# Nanobody design against a bacterial DUF2384 domain-containing protein

Target sequence (possibly one domain of the protein): MQAAEKAILMVGNKLGLNLSEVAAALNVHPRTVYRYKNHESVPSPDVRDRLGKLREISQLLTEVFVDQEAQLDWLYGSVPMLLGQRPIDKIRKGELDEVISILAGIHSGAFA

Starting nanobody, numbered sequentially along the chain: EVQLVESGGGLVQAGGSLRLSCVASGITEDSYAMAWYRQPPGNERDWVATIVNEGTNYADSVKGRFTVSRDNAKNTLYLQMNSLEPEDTATYYCWDRYRRIWGQGTLVTVSS

Predicted starting complex, target first:
Amino acid sequence: MQAAEKAILMVGNKLGLNLSEVAAALNVHPRTVYRYKNHESVPSPDVRDRLGKLREISQLLTEVFVDQEAQLDWLYGSVPMLLGQRPIDKIRKGELDEVISILAGIHSGAFA
Amino acid sequence: EVQLVESGGGLVQAGGSLRLSCVASGITEDSYAMAWYRQPPGNERDWVATIVNEGTNYADSVKGRFTVSRDNAKNTLYLQMNSLEPEDTATYYCWDRYRRIWGQGTLVTVSS
């Protein structure tokens, strides 16, 4: 319960997402995120999995990029590996695996 | 259509203070990644401060003197500038990172 609230606030602040955008990324209604934040319900296993993916994205950003401005430039910029789409737009749609895959590739040196 | 309008610039003596405002017209709730930049006369734009949701970060040259904040109810981003120095003379720009739009700028002149 406290862990979910802390995780939601952390990813929202890191990625620039308000509560409704976090809800979209988690594939839940905004009221449900409000309930998690207020300790009125507990995230399902599926929601915890997606929250874990958002935390992984946040961590990979810090490992790949030298500072926050570089992280934000990548998140909000067009990325060729996403066919010119922006990582932040993928995140807002809940399409998290593709973003993780690209970041993990950059981190390991596998992508050009 | 979203437009950003800066205000609050002017002529101020060294050691003085100014508060800049950036009002967003037509902005939605998803404009949480914003920044202040400045362009000294004859130079390129330099990053000043970033706000991502509620998290803030500052260029070393302004840390402790400048504070970025926002009032979501008014769709307004602020830059409080204290202990101004002649080197702070620049046109200050508000930047919406998500939409990649700039304001028109507001001139700050700090006289010695």
């Amino acid at each position: 319960m406290q862990a979910a609230e802390k995780a939601i606030l952390m990813v929202g602040n890191k990625l620039g997402l308000n509560l409704s955008e976090v809800a979209a990324a988690l594939n839940v209604h905004p009221r449900t995120v409000y309930r998690y934040k207020n300790h009125e319900s507990v995230p399902s296993p599926d929601v915890r999995d997606r929250l874990g993916k958002l935390r992984e994205i946040s961590q990979l950003l810090t490992e790949v990029f030298v500072d926050q401005e570089a992280q934000l430039d990548w998140l909000y910029g067009s990325v060729p590996m996403l066919l010119g789409q922006r990582p932040i737009d993928k995140i807002r749609k809940g399409e998290l695996d593709e973003v993780i895959s690209i970041l993990a590739g950059i981190h390991s040196g596998a992508f050009a | 259509e979203v437009q950003l309008v800066e205000s609050g610039g002017g002529l101020v003596q060294a050691g003085g203070s100014l508060r800049l405002s950036c009002v967003a017209s037509g902005i939605t709730e998803d404009s949480y990644a914003m920044a202040w930049y400045r362009q000294p006369p004859g130079n390129e734009r330099d990053w000043v401060a970033t706000i991502v949701n509620e998290g803030t970060n500052y260029a070393d040259s302004v840390k402790g003197r400048f504070t970025v904040s926002r009032d979501n109810a008014k769709n307004t981003l602020y830059l409080q500038m204290n202990s101004l120095e002649p080197e702070d003379t620049a046109t200050y720009y508000c930047w919406d990172r998500y939409r990649r739009i700039w304001g028109q700028g507001t001139l700050v002149t700090v006289s010695s």

All structures and effects on binding described here are computed predictions rather than measurements.

## Round 1: V52Q

The binder's V52, in CDR2, rests against the target's helical L72. With glutamine in its place, the design ranks lower than the starting nanobody, which remains the reference. The variant has no reliable predicted placement on the target. A longer, polar side chain probably suits this hydrophobic contact less well than compact valine.

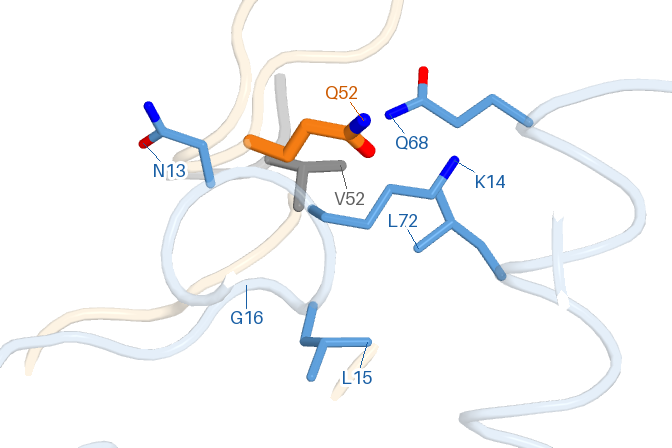
V52Q overlaid on the reference pose near target N13, Q68 and L72, with the old side chain gray, the new one orange and target residues blue. These views use one predicted model apiece and draw its polar contacts as dashes; the description keeps to bonds found in a majority of the models.

## Round 2: N57K

N57, also in the binder's CDR2, only grazes target Q68. The lysine variant comes out behind in the prediction and is dropped. No dependable complex is modelled, and so faint an original contact does little to explain why.

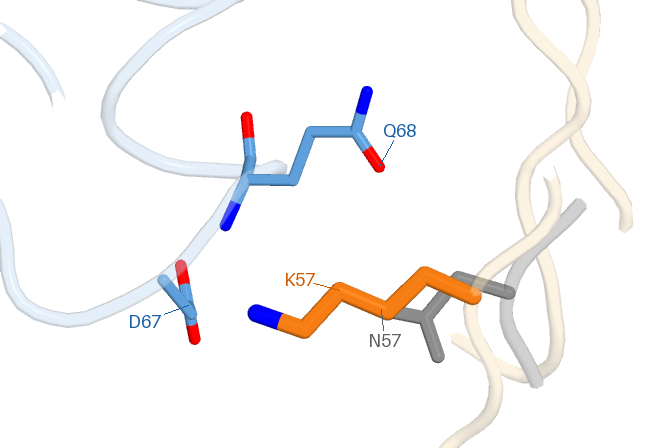
N57K beside target D67 and Q68.

## Round 3: T50N

In CDR2, the binder's T50 hydrogen-bonds to target E69. Changing it to asparagine ranks better, and T50N becomes the reference. N50 keeps the bond to E69 and adds one to target Q68, although binder N53 stops resting against target N13. The amide reaches farther than threonine's hydroxyl and can both donate and accept hydrogen bonds, which likely lets it serve these neighboring helix residues together.

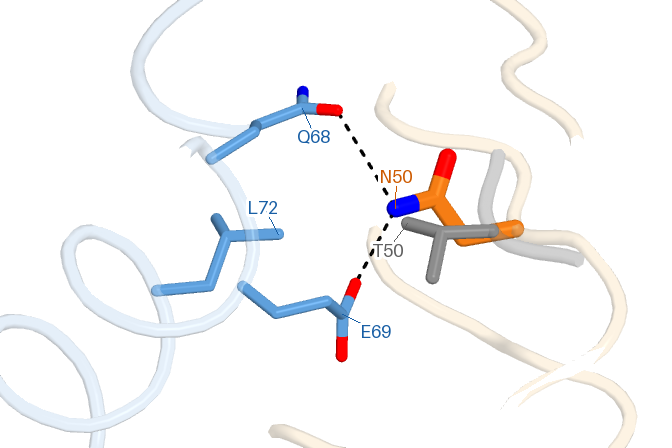
T50N with target Q68, E69 and L72.

## Round 4: G55S

The binder's CDR2 residue G55 lies at the edge of contact with target N13. Serine here ranks far lower, so the reference keeps glycine. The prediction cannot settle on a binding arrangement for the variant. The loop may need a backbone shape that glycine adopts easily, or it may lack room for a side chain.

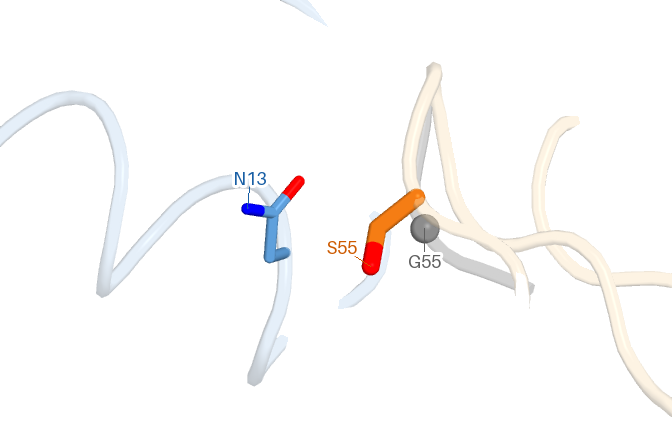
G55S next to target N13.

## Round 5: Y98W

In CDR3, binder Y98 lies against target Y76, R86, I88 and R92. Its backbone hydrogen-bonds to R86, and it makes further bonds to R86, D89 and R92. Tryptophan ranks about level with the reference and is not adopted. W98 still contacts Y76, R86 and R92 but loses I88 and the hydrogen bonds. Its broader ring may compensate, since aromatic faces pair well with both tyrosine and arginine.

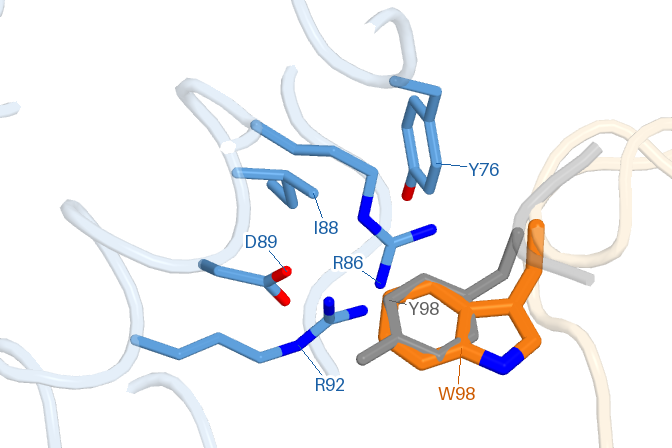
Y98W among target Y76, R86, I88, D89 and R92.

## Round 6: Y32N

The binder's Y32, in CDR1, leans on target loop residue N18 and hydrogen-bonds to it. With asparagine, the design comes out far ahead in the prediction, and the reference now carries T50N and Y32N.

N32 nestles against target G16 and hydrogen-bonds to its backbone and to target E21. Binder D30 gains a salt bridge with target R92, though it also sits near the like-charged E21, and binder N53 regains its close contact with target N13. The smaller side chain plausibly lets CDR1 settle more snugly against the target loop.

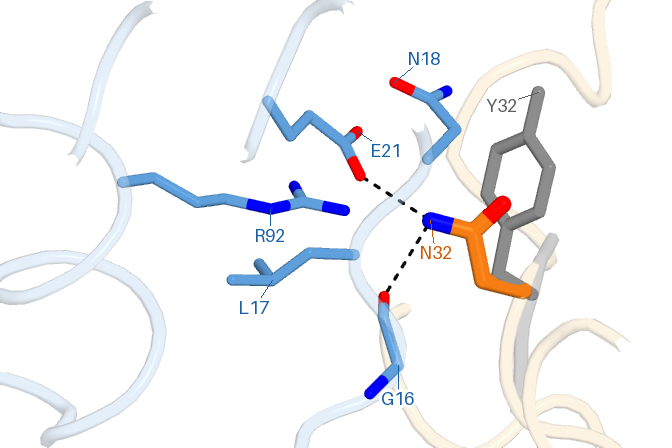
Y32N with target G16, L17, N18, E21 and R92.

## Round 7: V52Y

In the current reference, binder V52 is loosely ringed by target N13, K14, L15, G16, Q68 and L72. Tyrosine ranks far worse and is discarded. The model gives no trustworthy placement for this variant, which suggests that the space around valine is too small for an aromatic ring.

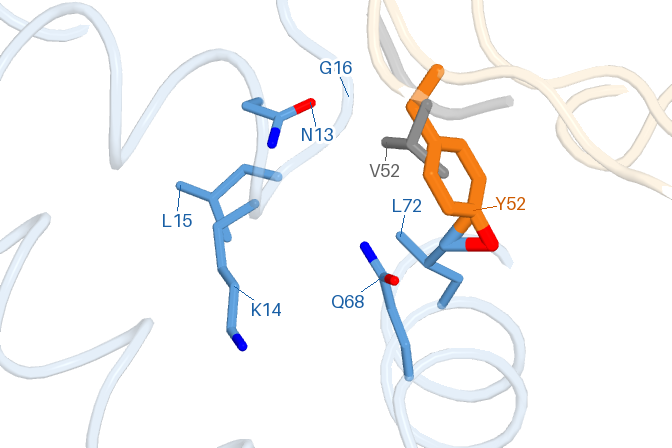
V52Y overlaid on the reference pose among target N13, K14, L15, G16, Q68 and L72.

## Round 8: Y98R

Binder Y98 sits against target Y76, R86, I88 and R92, with hydrogen bonds to D89, R92 and, through its backbone, R86. The arginine variant falls far behind in the prediction, and tyrosine stays.

R98 turns instead to target E21 for a salt bridge and to the G16 backbone for a hydrogen bond, while lying near the like-charged R92. Binder D30 loses its bridge to R92, and binder N32 no longer rests on G16. The framework and CDR2 pick up some contacts, but these apparently cannot make up for taking the ring out of an arginine-flanked site.

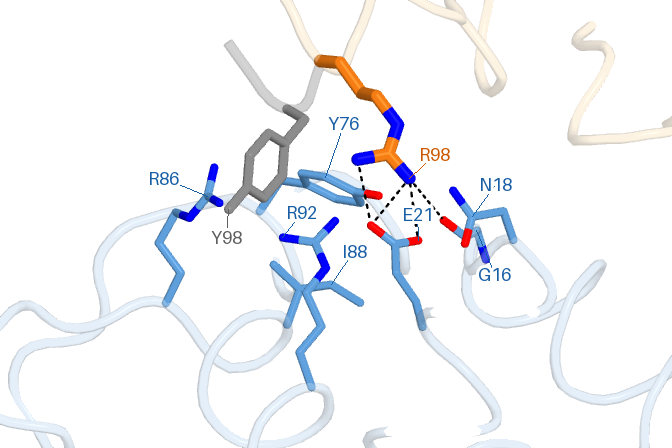
Y98R with target G16, E21, Y76, R86, I88 and R92.

## Round 9: R97T

The binder's R97, in CDR3, forms salt bridges with target E69 and D73 and lies along L72 and Y76 of the same helix. Threonine ranks much lower, leaving the reference unchanged. No convincing complex emerges, probably because threonine is too short to cover this stretch of helix.

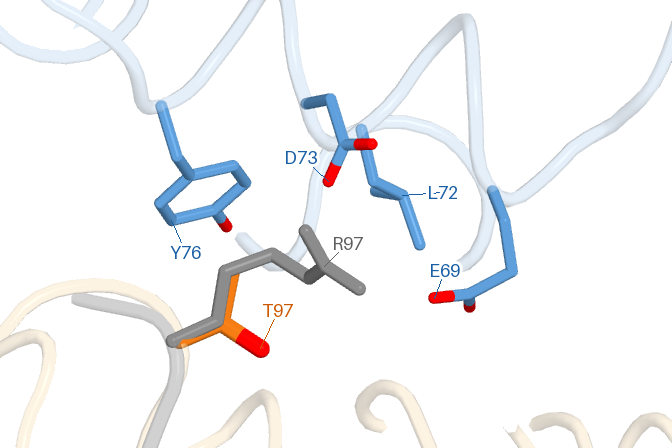
R97T overlaid on the reference pose beside target E69, L72, D73 and Y76.

## Round 10: E29S

E29, in the binder's CDR1, just brushes target N18. Serine leaves the ranking essentially unchanged and is not carried forward. S29 has no consistent contact with the target, and binder N53 loses its close fit against target N13. Position 29 appears peripheral to the interface.

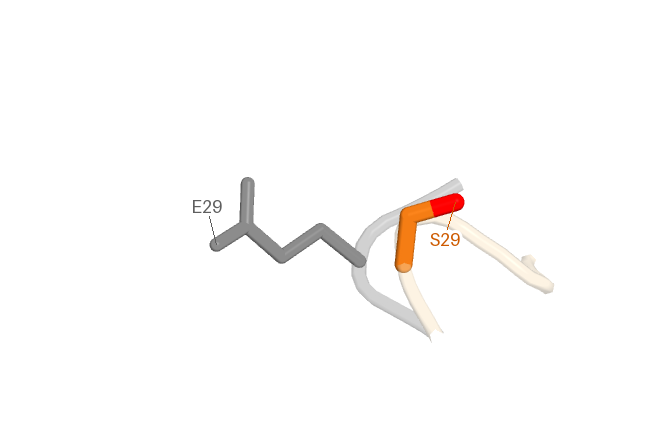
E29S, with no target residue near enough to be drawn.

## Round 11: V52R

This mutation puts arginine at binder V52, which lightly contacts target residues 13 to 16, Q68 and L72. The result ranks far below the reference and is set aside. Its position on the target is uncertain in the model. Crowding is a likely cause, perhaps worsened by placing a positive charge near target K14.

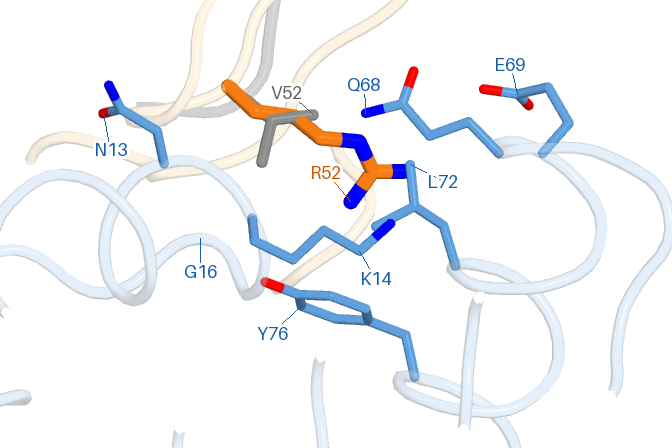
V52R overlaid on the reference pose near target N13, K14, G16, Q68, E69, L72 and Y76.

## Round 12: V52L

Leucine adds a carbon to binder V52 and keeps it hydrophobic, in the same space between target residues 13 to 16, Q68 and L72. It ranks far worse, and valine is retained. Again, no reliable complex is predicted. Glutamine, tyrosine, arginine and leucine differ in chemistry but all extend beyond valine, so size and shape are the likeliest limits.

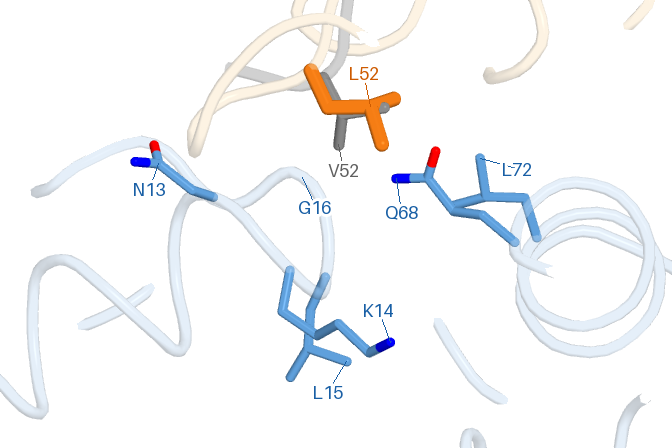
V52L overlaid on the reference pose among target N13, K14, L15, G16, Q68 and L72.

## Round 13: R97K

Lysine preserves the charge of binder R97, which pairs with target E69 and D73 and covers L72 and Y76. The variant comes out far behind in the prediction and is not kept.

K97 makes the same kinds of contact with the same residues, so these do not explain the drop. Elsewhere, binder N50 loses its bond to target Q68, and binder N53 trades close contact with target G12 for a bond to its backbone. Positive charge alone seems insufficient, and arginine's broad, flat end may matter.

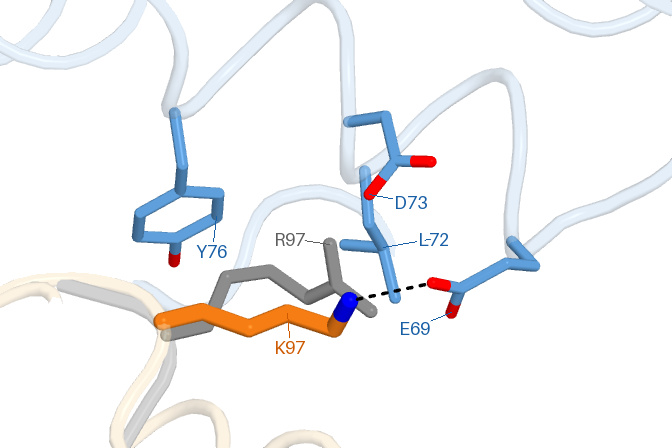
R97K with target E69, L72, D73 and Y76.

## Round 14: N32L

Binder N32 rests on target G16 and hydrogen-bonds to its backbone and to target E21. Leucine ranks about the same, so asparagine stays. L32 makes no hydrogen bonds but lies along target G16, L17 and N18, while binder D30 loses both its bridge to R92 and its unfavorable closeness to E21. Since polar and nonpolar residues of similar size fare alike, the gain in round 6 may owe more to removing tyrosine's bulk than to any particular bond.

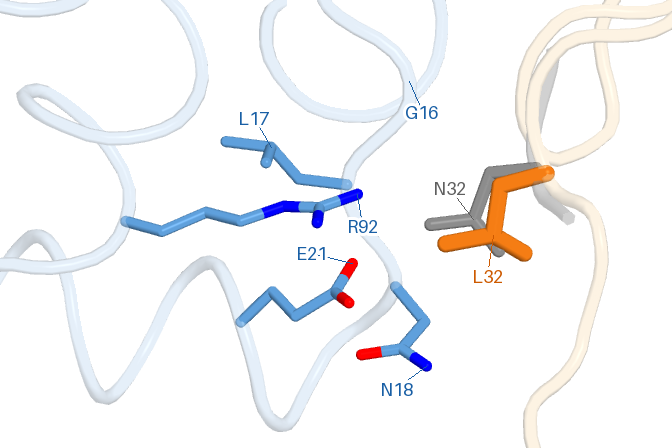
N32L with target G16, L17, N18, E21 and R92.

## Round 15: N53T

In CDR2, binder N53 fits against target G12 and N13 and hydrogen-bonds to N13 and the L17 backbone. With threonine the design ranks much worse, and the mutation is dropped. The model finds no well-defined way to dock it. A short, branched side chain probably cannot reproduce the amide's bonds where the target helix gives way to a loop.

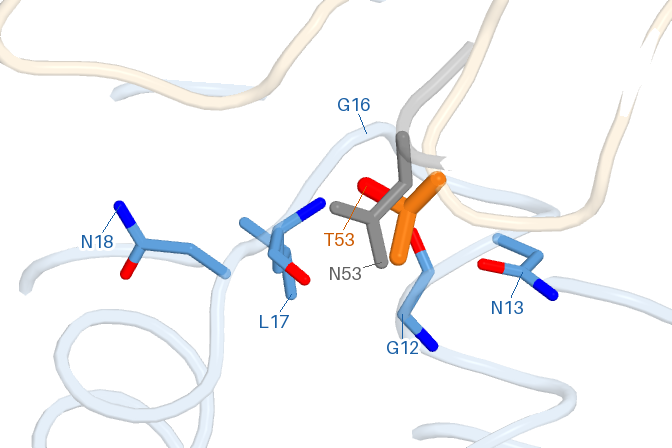
N53T overlaid on the reference pose near target G12, N13, G16, L17 and N18.

## Round 16: Y98N

Asparagine replaces binder Y98, which spans target Y76, R86, I88 and R92 and hydrogen-bonds to R86, D89 and R92. This ranks far lower than the reference, which stands. N98 manages only a hydrogen bond to Y76. Binder D30 loses its bridge to R92, and binder N32 its fit against target G16, despite some new contacts from binder V52, N53 and R100. A small amide likely leaves too much of the ring's site empty.

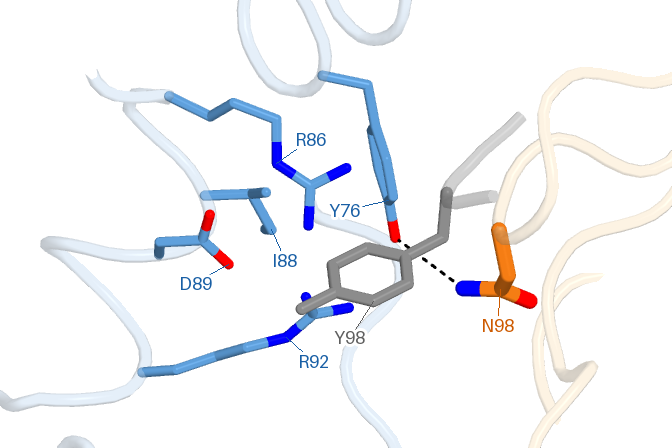
Y98N among target Y76, R86, I88, D89 and R92.

## Round 17: R97Y

Here tyrosine replaces binder R97, with its salt bridges to target E69 and D73 and its contact with L72 and Y76. The design ranks higher, and R97Y joins T50N and Y32N in the reference.

Y97 hydrogen-bonds to E69 and lies against E69, L72 and Y76. Binder R100 takes over the salt bridge to D73, while binder A33 loses contact with Y76. Position 97 therefore need not be charged. Taken with the threonine and lysine results, this suggests that a long side chain with a flat face and a hydrogen-bond donor best suits this partly hydrophobic, partly acidic helix.

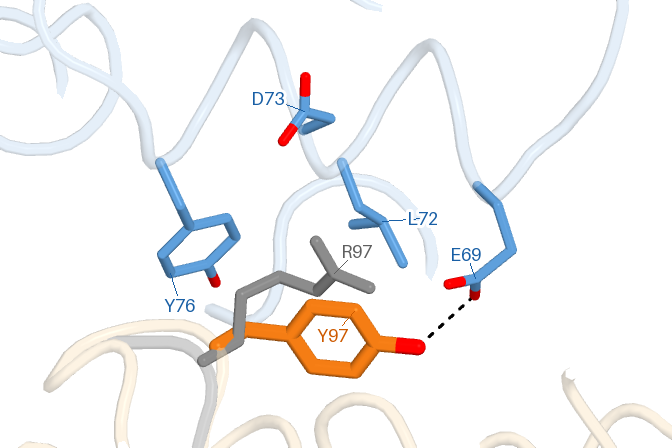
R97Y with target E69, L72, D73 and Y76.

## Round 18: Y98H

Binder Y98 still contacts target Y76, R86, I88 and R92, hydrogen-bonding to R86 and D89. Histidine comes out far behind in the prediction and is not adopted. H98 keeps the contact with Y76 and the bonds to R86, but loses I88, D89 and R92. Because tryptophan holds its rank without the hydrogen bonds, histidine's smaller, more polar ring is the probable weakness.

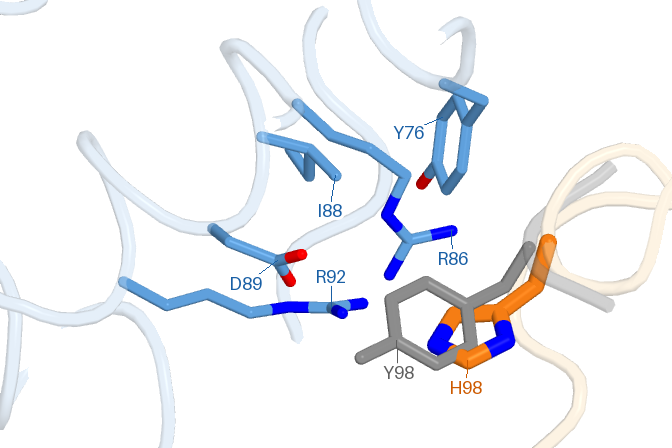
Y98H among target Y76, R86, I88, D89 and R92.

## Final design

The best design carries Y32N, T50N and R97Y. It ranks far higher than the starting nanobody, and its interface is predicted with confidence.

Final sequence: EVQLVESGGGLVQAGGSLRLSCVASGITEDSNAMAWYRQPPGNERDWVANIVNEGTNYADSVKGRFTVSRDNAKNTLYLQMNSLEPEDTATYYCWDYYRRIWGQGTLVTVSS

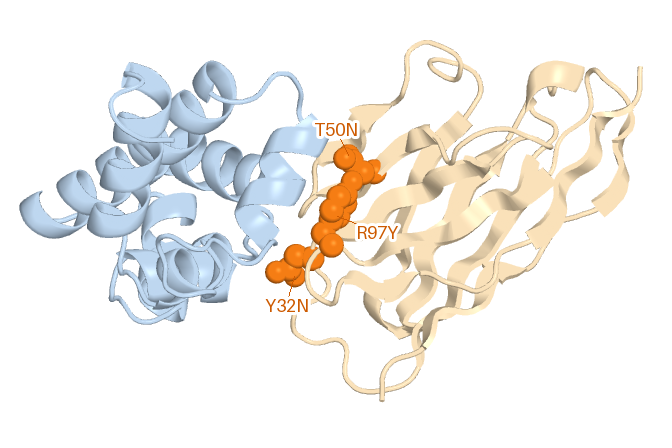
The final complex, with the target pale blue, the binder pale orange and the side chains that differ from the start shown as orange spheres.

## What this target wants from a binder

The predictions favor large aromatic residues in CDR3. Binder Y97 covers target E69, L72 and Y76, while Y98 extends the contact to R86, I88, D89 and R92. Tryptophan is comparable at 98, whereas histidine, asparagine and arginine rank far lower. At 97, tyrosine ranks above arginine, and lysine and threonine are best avoided.

Along the target's Q68 to D73 stretch, the modelled interface relies on hydrogen-bond donors. Binder N50 reaches both Q68 and E69, framework residues Y37 and W47 also bond to E69, N57 bonds to Q68, and R100 supplies the positive charge for D73. Of these binder positions, only 50 and 57 are tested, and asparagine is preferred at each.

Around target G12 to N18, the predictions favor compact side chains. Binder position 32 does better with asparagine or leucine than with tyrosine. CDR2 fares best with valine at 52, asparagine at 53 and glycine at 55, while position 29 appears to matter little. The main things to avoid are added bulk at 52 or 55, loss of the large ring at 98, and assuming that a chemically similar swap will preserve predicted binding.